# Reading a nanobody interface swap by swap: a Verrucomicrobiota regulator

The target is a putative transcriptional regulator from Verrucomicrobiota, possibly just one domain of it, and the binder is a 121-residue nanobody.

Target sequence: MPESPAKSPRPPSNVSGPMIRKLREARDWSQSDLAAKCQLAGWDVGRDIIARIEGKIRLVRDSELITLAEVFGVTPNELLPIKQCHGR

Starting nanobody: QVQLVESGGRLVQTGGSLRLSCAASGDTSRILSMGWFRQAPGKEREFVAAINLYYGTTYYADSVAGRFTISRDNAKNTVALQMNSLKPEDTAIYYCAALARLPDGSFPVYWGQGTQVTVSS

Backbone model:
């Protein structure tokens, strides 16, 4: 049987995590505070899942990105890297 | 400013039922949803249930789904939590919470003081 190859470094599961962390920290919110806002908005996400999103190891659906933008009071585009949005 | 007042917490037997109530007062016109969280001694606060005040859509944590029901009372700024089939692990302080959207675009959460629920075996 062939030996399983060593895993390549995994690509990030999202591109929005770093901005989510930046916006959360700018507002002095804990990860638990952000989780509570999301849960009250209908997205049951705990503190540990927020941490995984910020660390780029959990996917972010487009509907989840919309919820986060609403909670932060920003547009969804403001959660994305600007260079990725240029399409060059 | 929003003030939340919980009521109804008490000691009940395993398998019993209990109804909690939460009334919002103050500047309540901007509340979008209300819900319940709980915190047992030595544990992190956990989500229990929420209701959207415009559409009536309800959300539940997996641990309480099918046993607890969140509903609006007569006023749109009053919610209740009907808790059935109570277990000792439901023992906690239950906090009412409200999510609002302010004109500056912020989404604050307002918290009640909590009401103790104790489920004896």
């Amino acid at each position: 049987m062939p030996e399983s190859p060593a895993k390549s470094p995994r690509p990030p599961s999202n591109v929005s995590g770093p901005m989510i962390r930046k916006l959360r920290e700018a507002r002095d919110w804990s990860q638990s505070d952000l989780a509570a806002k999301c849960q009250l908005a209908g997205w049951d996400v705990g503190r540990d899942i927020i941490a995984r999103i910020e660390g780029k190891i959990r996917l972010v659906r487009d509907s989840e990105l919309i919820t986060l933008a609403e909670v932060f009071g920003v547009t969804p585009n403001e959660l994305l890297p600007i260079k990725q949005c240029h399409g060059r | 400013q929003v003030q939340l007042v919980e009521s109804g917490g008490r000691l009940v037997q395993t398998g019993g039922s209990l109804r909690l109530s939460c009334a919002a007062s103050g500047d309540t016109s901007r509340i979008l949803s209300m819900g319940w969280f709980r915190q047992a001694p030595g544990k992190e606060r956990e989500f229990v249930a929420a209701i959207n005040l415009y559409y009536g859509t309800t959300y539940y944590a997996d641990s309480v789904a099918g046993r607890f029901t969140i509903s609006r009372d007569n006023a749109k700024n009053t919610v209740a939590l009907q808790m059935n089939s109570l277990k000792p692990e439901d023992t906690a302080i239950y906090y009412c919470a409200a999510l609002a959207r302010l004109p500056d675009g912020s989404f604050p959460v307002y918290w009640g003081q909590g009401t103790q629920v104790t489920v004896s075996s």

Numbering runs sequentially along each chain, without an antibody scheme. Nothing here is measured in a lab: every structure and every verdict comes from computational prediction.

The starting design sits against a target helix and the loop after it. Target Leu40 is surrounded by binder Phe37, Ala50, Ala97, Leu99 and Val109, while binder Ser33 hydrogen-bonds to its backbone. In CDR3, Phe107 reaches Glu70 and Val71 on another target helix. From the framework, Phe47 rests on target Gln39 and Asp44, Trp111 touches target Ala36, and Glu44 forms a salt bridge with target Arg47.

Every swap is in the binder, and each trial is made on the best design so far, called the reference.

## Trial 1: Ser33 to Trp, Ala97 to Trp, Leu99 to Tyr, Phe107 to Trp

Ser33, Ala97 and Leu99 all meet target Leu40, while Phe107 lies on target Glu70 and Val71. With these swaps in place, the binder is predicted to underperform the reference badly.

No reliable pose emerges. Four larger side chains probably overfill the interface, though none can be blamed individually.

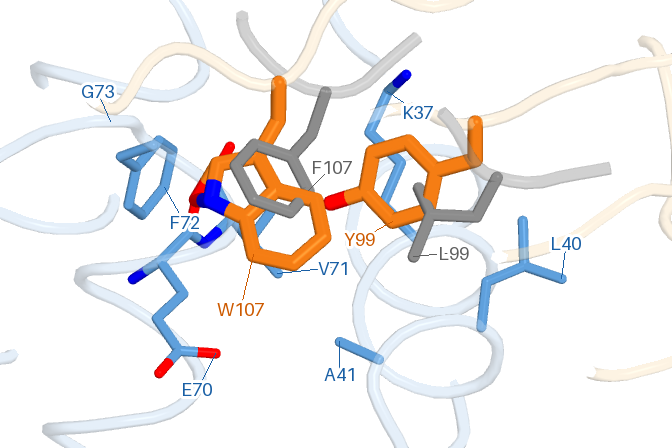
Phe107 to Trp and Leu99 to Tyr near target Lys37, Leu40, Glu70 and Val71, with old side chains gray, new ones orange and target residues blue. The close-ups each come from a single predicted structure, whose polar contacts are dashed; the text goes by what most predictions agree on, which may be fewer bonds.

## Trial 2: Ser33 to Val, Gly35 to Met, Ala97 to Met, Phe107 to Asn

Gly35, in CDR1, only grazes target Leu40, which Ser33 and Ala97 also contact. Phe107 covers target Val71. In the model, this set seems highly unfavorable to binding.

The binder finds no convincing placement. Valine lacks serine's hydroxyl, the methionines may crowd target Leu40, and asparagine offers target Val71 little nonpolar surface.

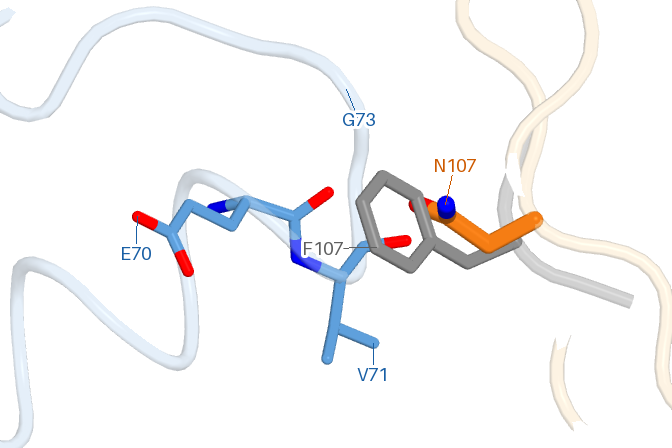
Phe107 to Asn, overlaid on the reference pose, beside target Glu70, Val71 and Gly73.

## Trial 3: Ser33 to Gly, Leu99 to Ile

Ser33 supplies a hydrogen bond to target Leu40, and Leu99 spans target Lys37, Leu40 and Ala41. This variant is expected to bind much more weakly than the reference.

Gly33 loses the bond and hardly reaches the target, while Ile99 gives up target Ala41. Isoleucine branches closer to the backbone than leucine, so shape may matter here, but either loss could be responsible.

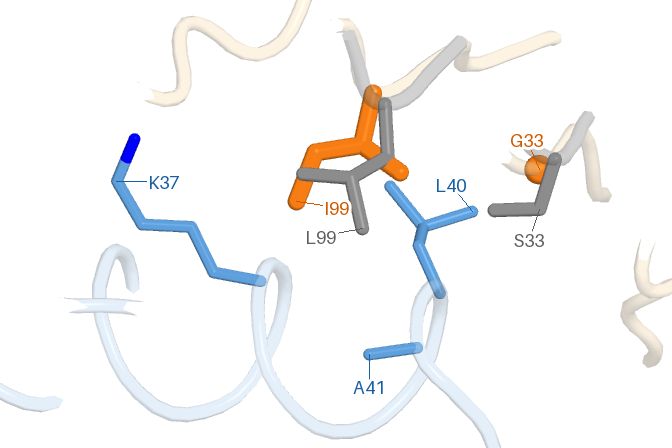
Leu99 to Ile and Ser33 to Gly with target Lys37, Leu40 and Ala41.

## Trial 4: Gly35 to Ile, Ala50 to Ile

Gly35 brushes target Leu40, and Ala50 in CDR2 sits against it. Quick pass on this pair: it seems to hurt predicted binding severely.

There is no trustworthy pose. Isoleucine normally suits a leucine partner, but these small residues may be leaving the very space target Leu40 occupies.

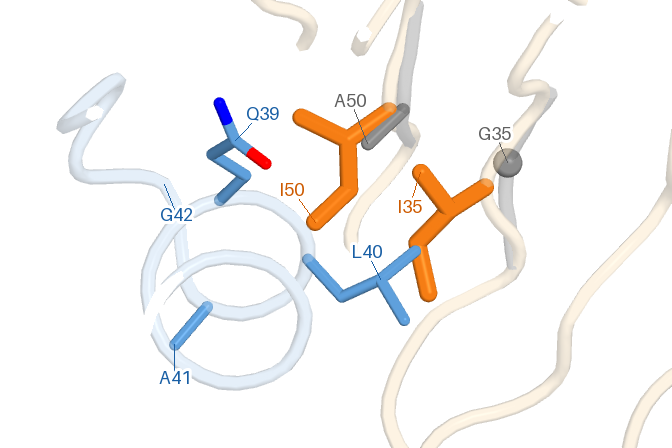
Ala50 to Ile and Gly35 to Ile, overlaid on the reference pose, near target Gln39, Leu40 and Gly42.

## Trial 5: Leu99 to Tyr, Gly105 to Tyr

Leu99 covers target Lys37, Leu40 and Ala41, while Gly105 skims target Glu70 and Gly73. So here's the deal: this variant is predicted to bind far worse.

Tyr99 loses target Ala41, and Tyr105 makes no lasting contact. Binder Phe107 trades target Glu70 for Phe72 and Gly73, Val109 leaves target Lys37, and the salt bridge disappears. The rings seem to shift how the binder sits.

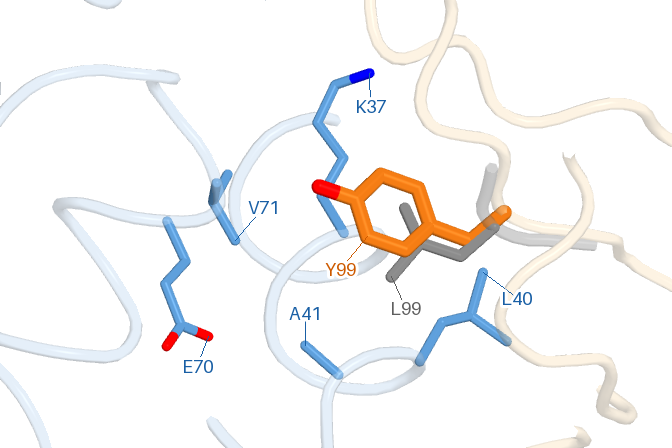
Leu99 to Tyr among target Lys37, Leu40, Ala41 and Val71.

## Trial 6: Thr57 to Ile, Ser106 to Thr

Neither Thr57 in CDR2 nor Ser106 in CDR3 touches the target consistently. With both swapped, the binder appears to roughly match the reference in predicted binding.

The new side chains also stay clear of the target, which probably explains the indifference. The starting design remains the reference.

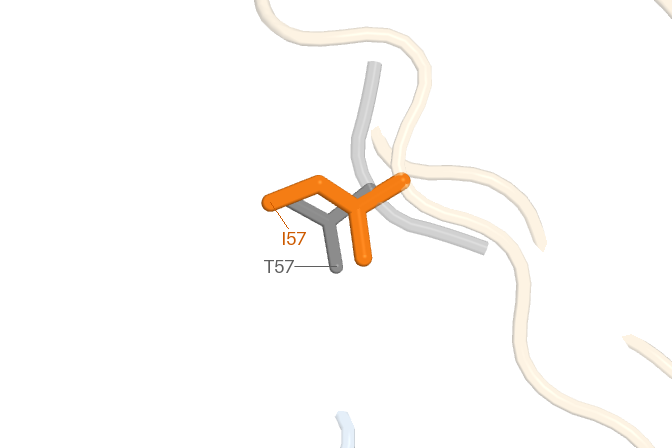
Thr57 to Ile, with no target residue close enough to draw.

## Trial 7: Gly35 to Leu, Val109 to Phe

Gly35 sits at the edge of target Leu40, and Val109 lies across target Lys37 and Leu40. Together, these swaps seem strongly unfavorable to modelled binding.

No dependable pose results. Both add bulk around the same target leucine, so crowding is plausible at either position.

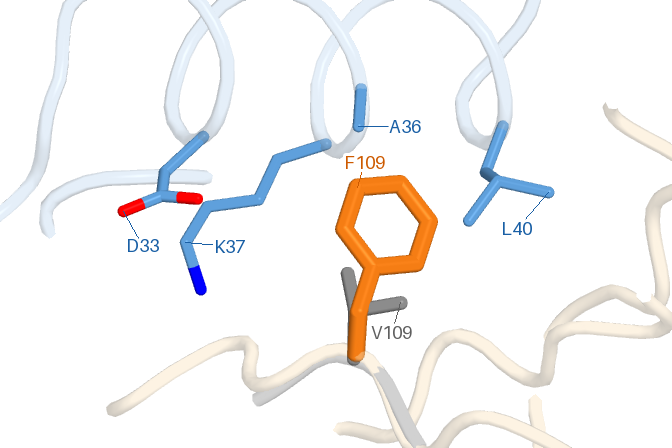
Val109 to Phe, overlaid on the reference pose, beside target Ala36, Lys37 and Leu40.

## Trial 8: Ser33 to Gly, Tyr59 to Arg, Gly105 to His, Phe107 to Ala

Ser33 bonds to target Leu40, Tyr59 rests on target Gly42, and Gly105 and Phe107 lie by target Glu70. The variant is expected to show weaker binding than the reference.

Arg59 keeps target Gly42, and binder His105 and Arg101 gain hydrogen bonds to the backbone of target Gly73 and Glu70, respectively. However, the Ser33 bond and the salt bridge vanish. Ala107 keeps its backbone bond to target Lys37 but exchanges target Glu70 and Val71 for Trp29. The new bonds apparently cannot repay these losses.

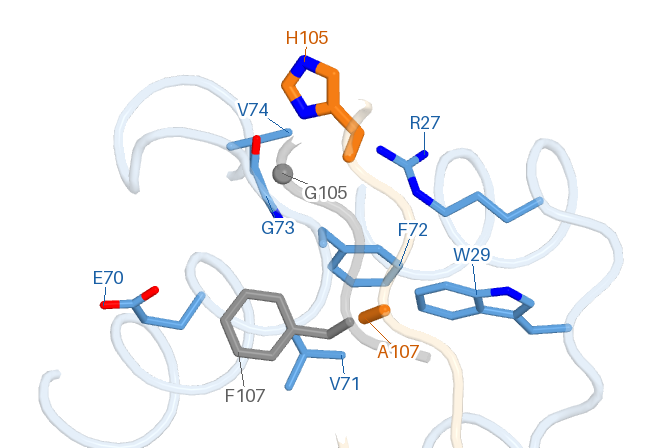
Phe107 to Ala and Gly105 to His near target Trp29, Glu70, Val71 and Gly73.

## Trial 9: Gly35 to Lys, Tyr59 to Phe

Gly35 is just within reach of target Leu40, and Tyr59 lies on target Gly42. Quick pass: predicted binding drops sharply.

The model cannot place the binder with confidence. Phe59 removes only a hydroxyl, so the likelier culprit is a long, charged lysine beside the nonpolar target Leu40.

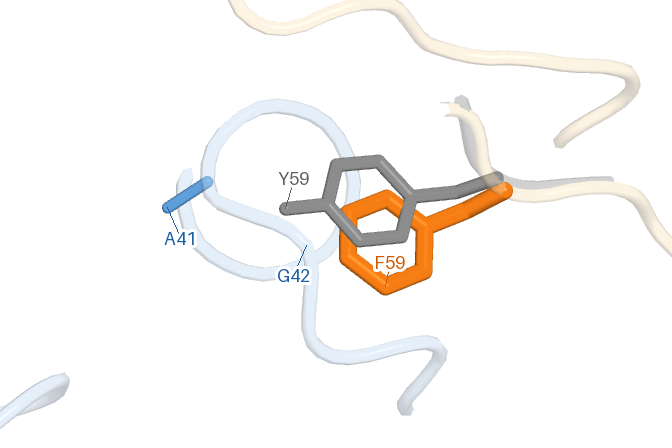
Tyr59 to Phe, overlaid on the reference pose, next to target Ala41 and Gly42.

## Trial 10: Thr57 to Glu, Ser106 to Ala, Phe107 to Leu, Pro108 to Val

Thr57 and Ser106 have no steady contacts, and Pro108 grazes target Lys37. Phe107 covers target Glu70 and Val71 and makes a backbone hydrogen bond to target Lys37. Here's the deal: the variant is predicted to bind better, and it becomes the reference with all four swaps.

Leu107 keeps the packing, but its backbone now pairs with that of target Val71. Ala106 lightly touches target Val71, Phe72 and Gly73, Val108 still grazes target Lys37, and Glu57 stays clear. A smaller hydrophobe and the removal of proline's constraint may let CDR3 settle more snugly, though no swap is isolated.

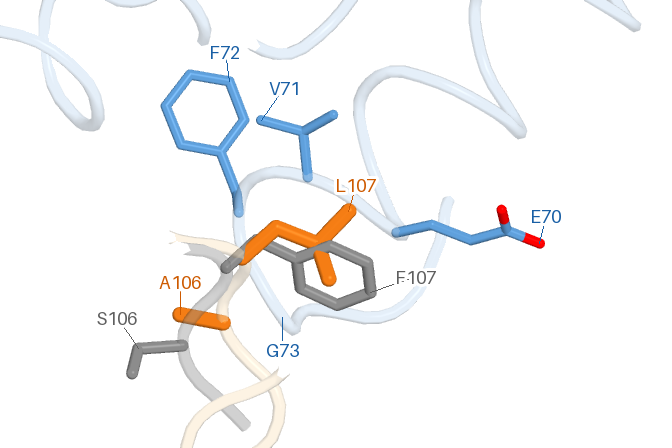
Phe107 to Leu and Ser106 to Ala alongside target Glu70, Val71, Phe72 and Gly73.

## Trial 11: Gly35 to Asp, Ala97 to Phe, Gly105 to Asn, Ala106 to Gly

Gly35 and Ala97 border target Leu40, while Gly105 and Ala106 skim the region around target Gly73. With these swaps, the binder appears to fall far short of the reference in predicted binding.

No credible pose forms. A charge and a ring beside target Leu40 are the main suspects, although the two changes near target Gly73 could also reshape CDR3.

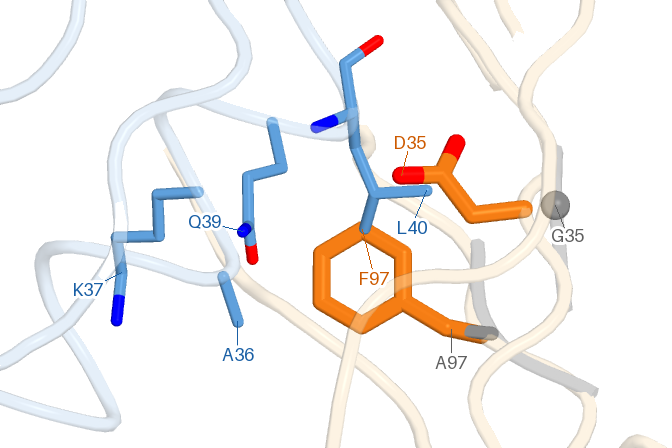
Ala97 to Phe and Gly35 to Asp, overlaid on the reference pose, near target Ala36, Gln39 and Leu40.

## Trial 12: Gly35 to Tyr, Tyr59 to Thr, Leu99 to Gln, Leu107 to Glu

Gly35 and Leu99 meet target Leu40, Tyr59 covers target Gly42, and Leu107 lies on target Glu70 and Val71. This combination seems very unfavorable to computed binding.

The pose is too uncertain to read. Two leucines turn polar, Glu107 may repel target Glu70, and Tyr35 probably lacks room.

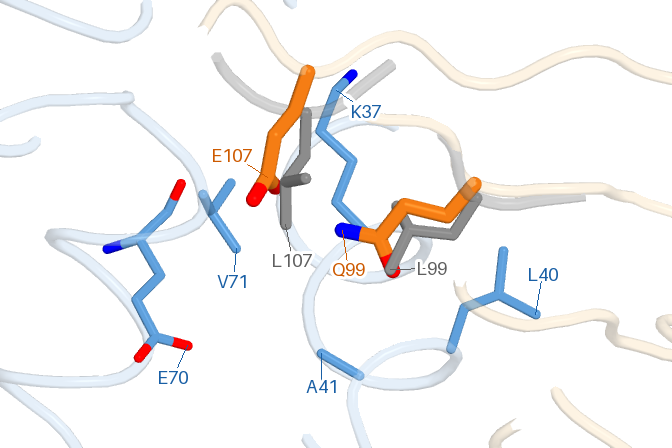
Leu107 to Glu and Leu99 to Gln, overlaid on the reference pose, near target Leu40, Glu70 and Val71.

## Trial 13: Ala50 to Trp, Leu99 to Ala

Both old residues touch target Leu40, and Leu99 also reaches target Lys37 and Ala41. The variant is expected to bind much more weakly than the reference.

It has no well-defined pose. Tryptophan likely overfills one spot while alanine leaves a gap at another.

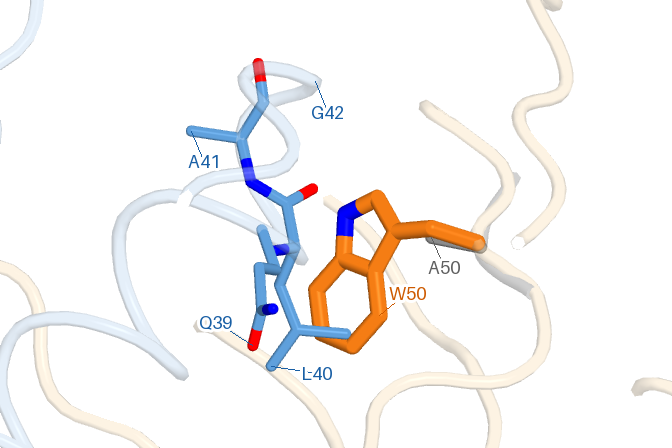
Ala50 to Trp, overlaid on the reference pose, by target Gln39, Leu40 and Gly42.

## Trial 14: Ser33 to Met, Val109 to Trp

Ser33 bonds to the backbone of target Leu40, and Val109 contacts target Lys37 and Leu40. Quick pass: this pair seems to hurt modelled binding badly.

Again the placement is unreliable. Methionine cannot replace the hydroxyl, and tryptophan may be too broad to fit against the target helix.

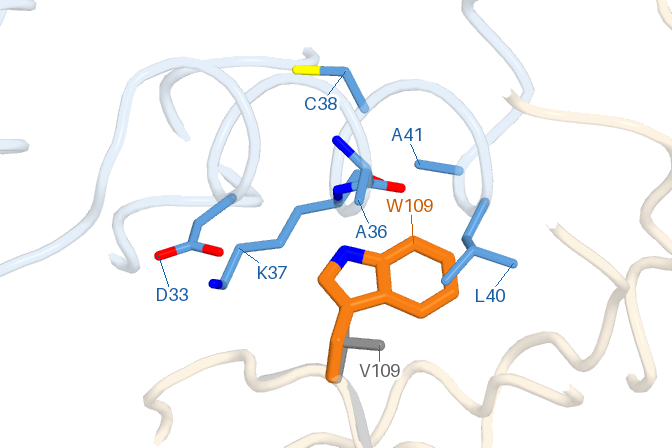
Val109 to Trp, overlaid on the reference pose, against target Ala36, Lys37 and Leu40.

## Trial 15: Tyr59 to Asn, Val109 to Ile

Tyr59 rests on target Gly42, and Val109 on target Lys37 and Leu40. So here's the deal: this variant is predicted to bind better, and both swaps pass into the reference.

Asn59 keeps target Gly42 and adds a hydrogen bond to the backbone of target Gln39. Ile109 keeps valine's contacts and picks up target Ala36, which binder Trp111 lets go. A short amide suits exposed backbone, and one extra carbon plausibly extends the packing without crowding. Either or both could account for the gain.

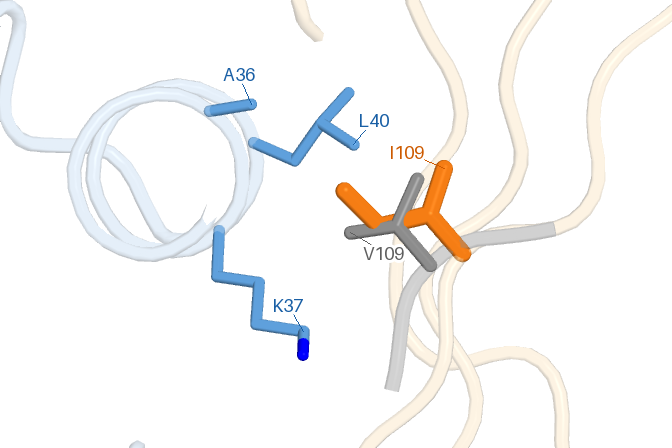
Val109 to Ile against target Ala36, Lys37 and Leu40.

## Trial 16: Ala50 to Thr, Asn59 to His, Leu99 to Phe, Arg101 to Trp

Ala50 and Leu99 touch target Leu40. In this reference, Asn59 and Arg101 hydrogen-bond to the backbone of target Gln39 and Glu70, respectively. With the swaps in place, the binder is predicted to underperform the reference by a wide margin.

Thr50 and Phe99 keep their predecessors' contacts, and binder Trp111 regains target Ala36. But His59 retains only target Gly42, and Trp101 has no steady contact. Losing both hydrogen bonds is the likeliest cause, though crowding may contribute.

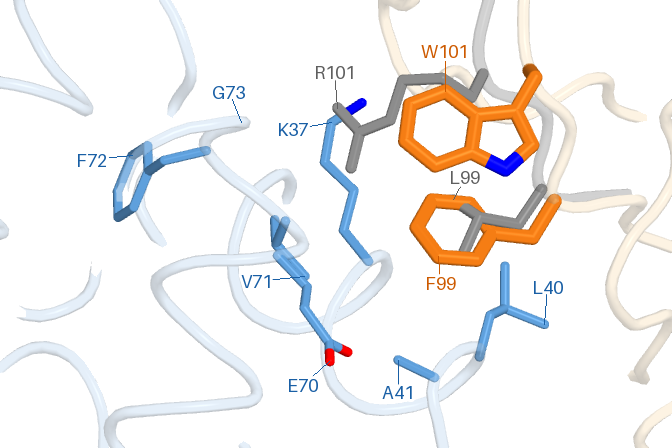
Leu99 to Phe and Arg101 to Trp near target Lys37, Leu40, Glu70 and Val71.

## The resulting design

The best design is the trial 15 variant, carrying Thr57 to Glu, Tyr59 to Asn, Ser106 to Ala, Phe107 to Leu, Pro108 to Val and Val109 to Ile. It is predicted to bind far better than the start, with a confidently modelled interface.

Final sequence: QVQLVESGGRLVQTGGSLRLSCAASGDTSRILSMGWFRQAPGKEREFVAAINLYYGETNYADSVAGRFTISRDNAKNTVALQMNSLKPEDTAIYYCAALARLPDGALVIYWGQGTQVTVSS

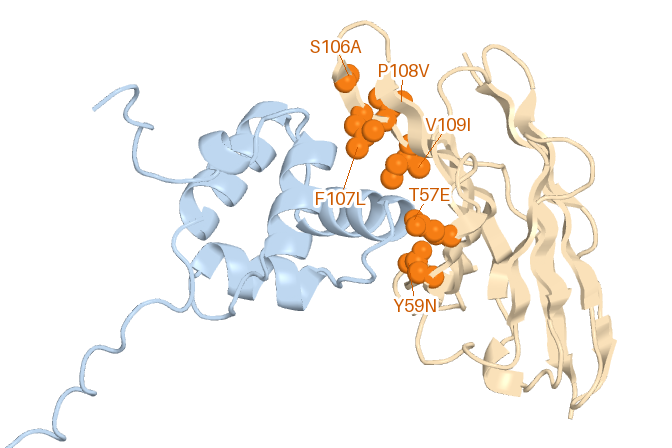
The whole final complex, with the target pale blue, the binder pale orange and side chains that differ from the start as orange spheres.

## What this target wants

The predictions favor a close-fitting pocket for target Leu40, formed by binder Phe37, small residues at Gly35, Ala50 and Ala97, and the aliphatic Leu99 and Ile109. Binder Leu107 extends the packing to target Lys37 and Val71, and Phe47 covers target Gln39 and Asp44.

Around that core, they favor polar side chains that reach the target's backbone: binder Ser33 to target Leu40, Asn59 to target Gln39, and Arg101 to target Glu70. Binder positions 57 and 106 look tolerant, and the starting salt bridge is absent from the final interface.

The predictions disfavor bulk or charge at binder position 35, larger residues at 50 and 97, aromatic rings at 99 and 109, polar or tiny residues at 107, and replacing Ser33 or Leu99. Since swaps always came in groups, these are inferred patterns rather than verdicts on single residues.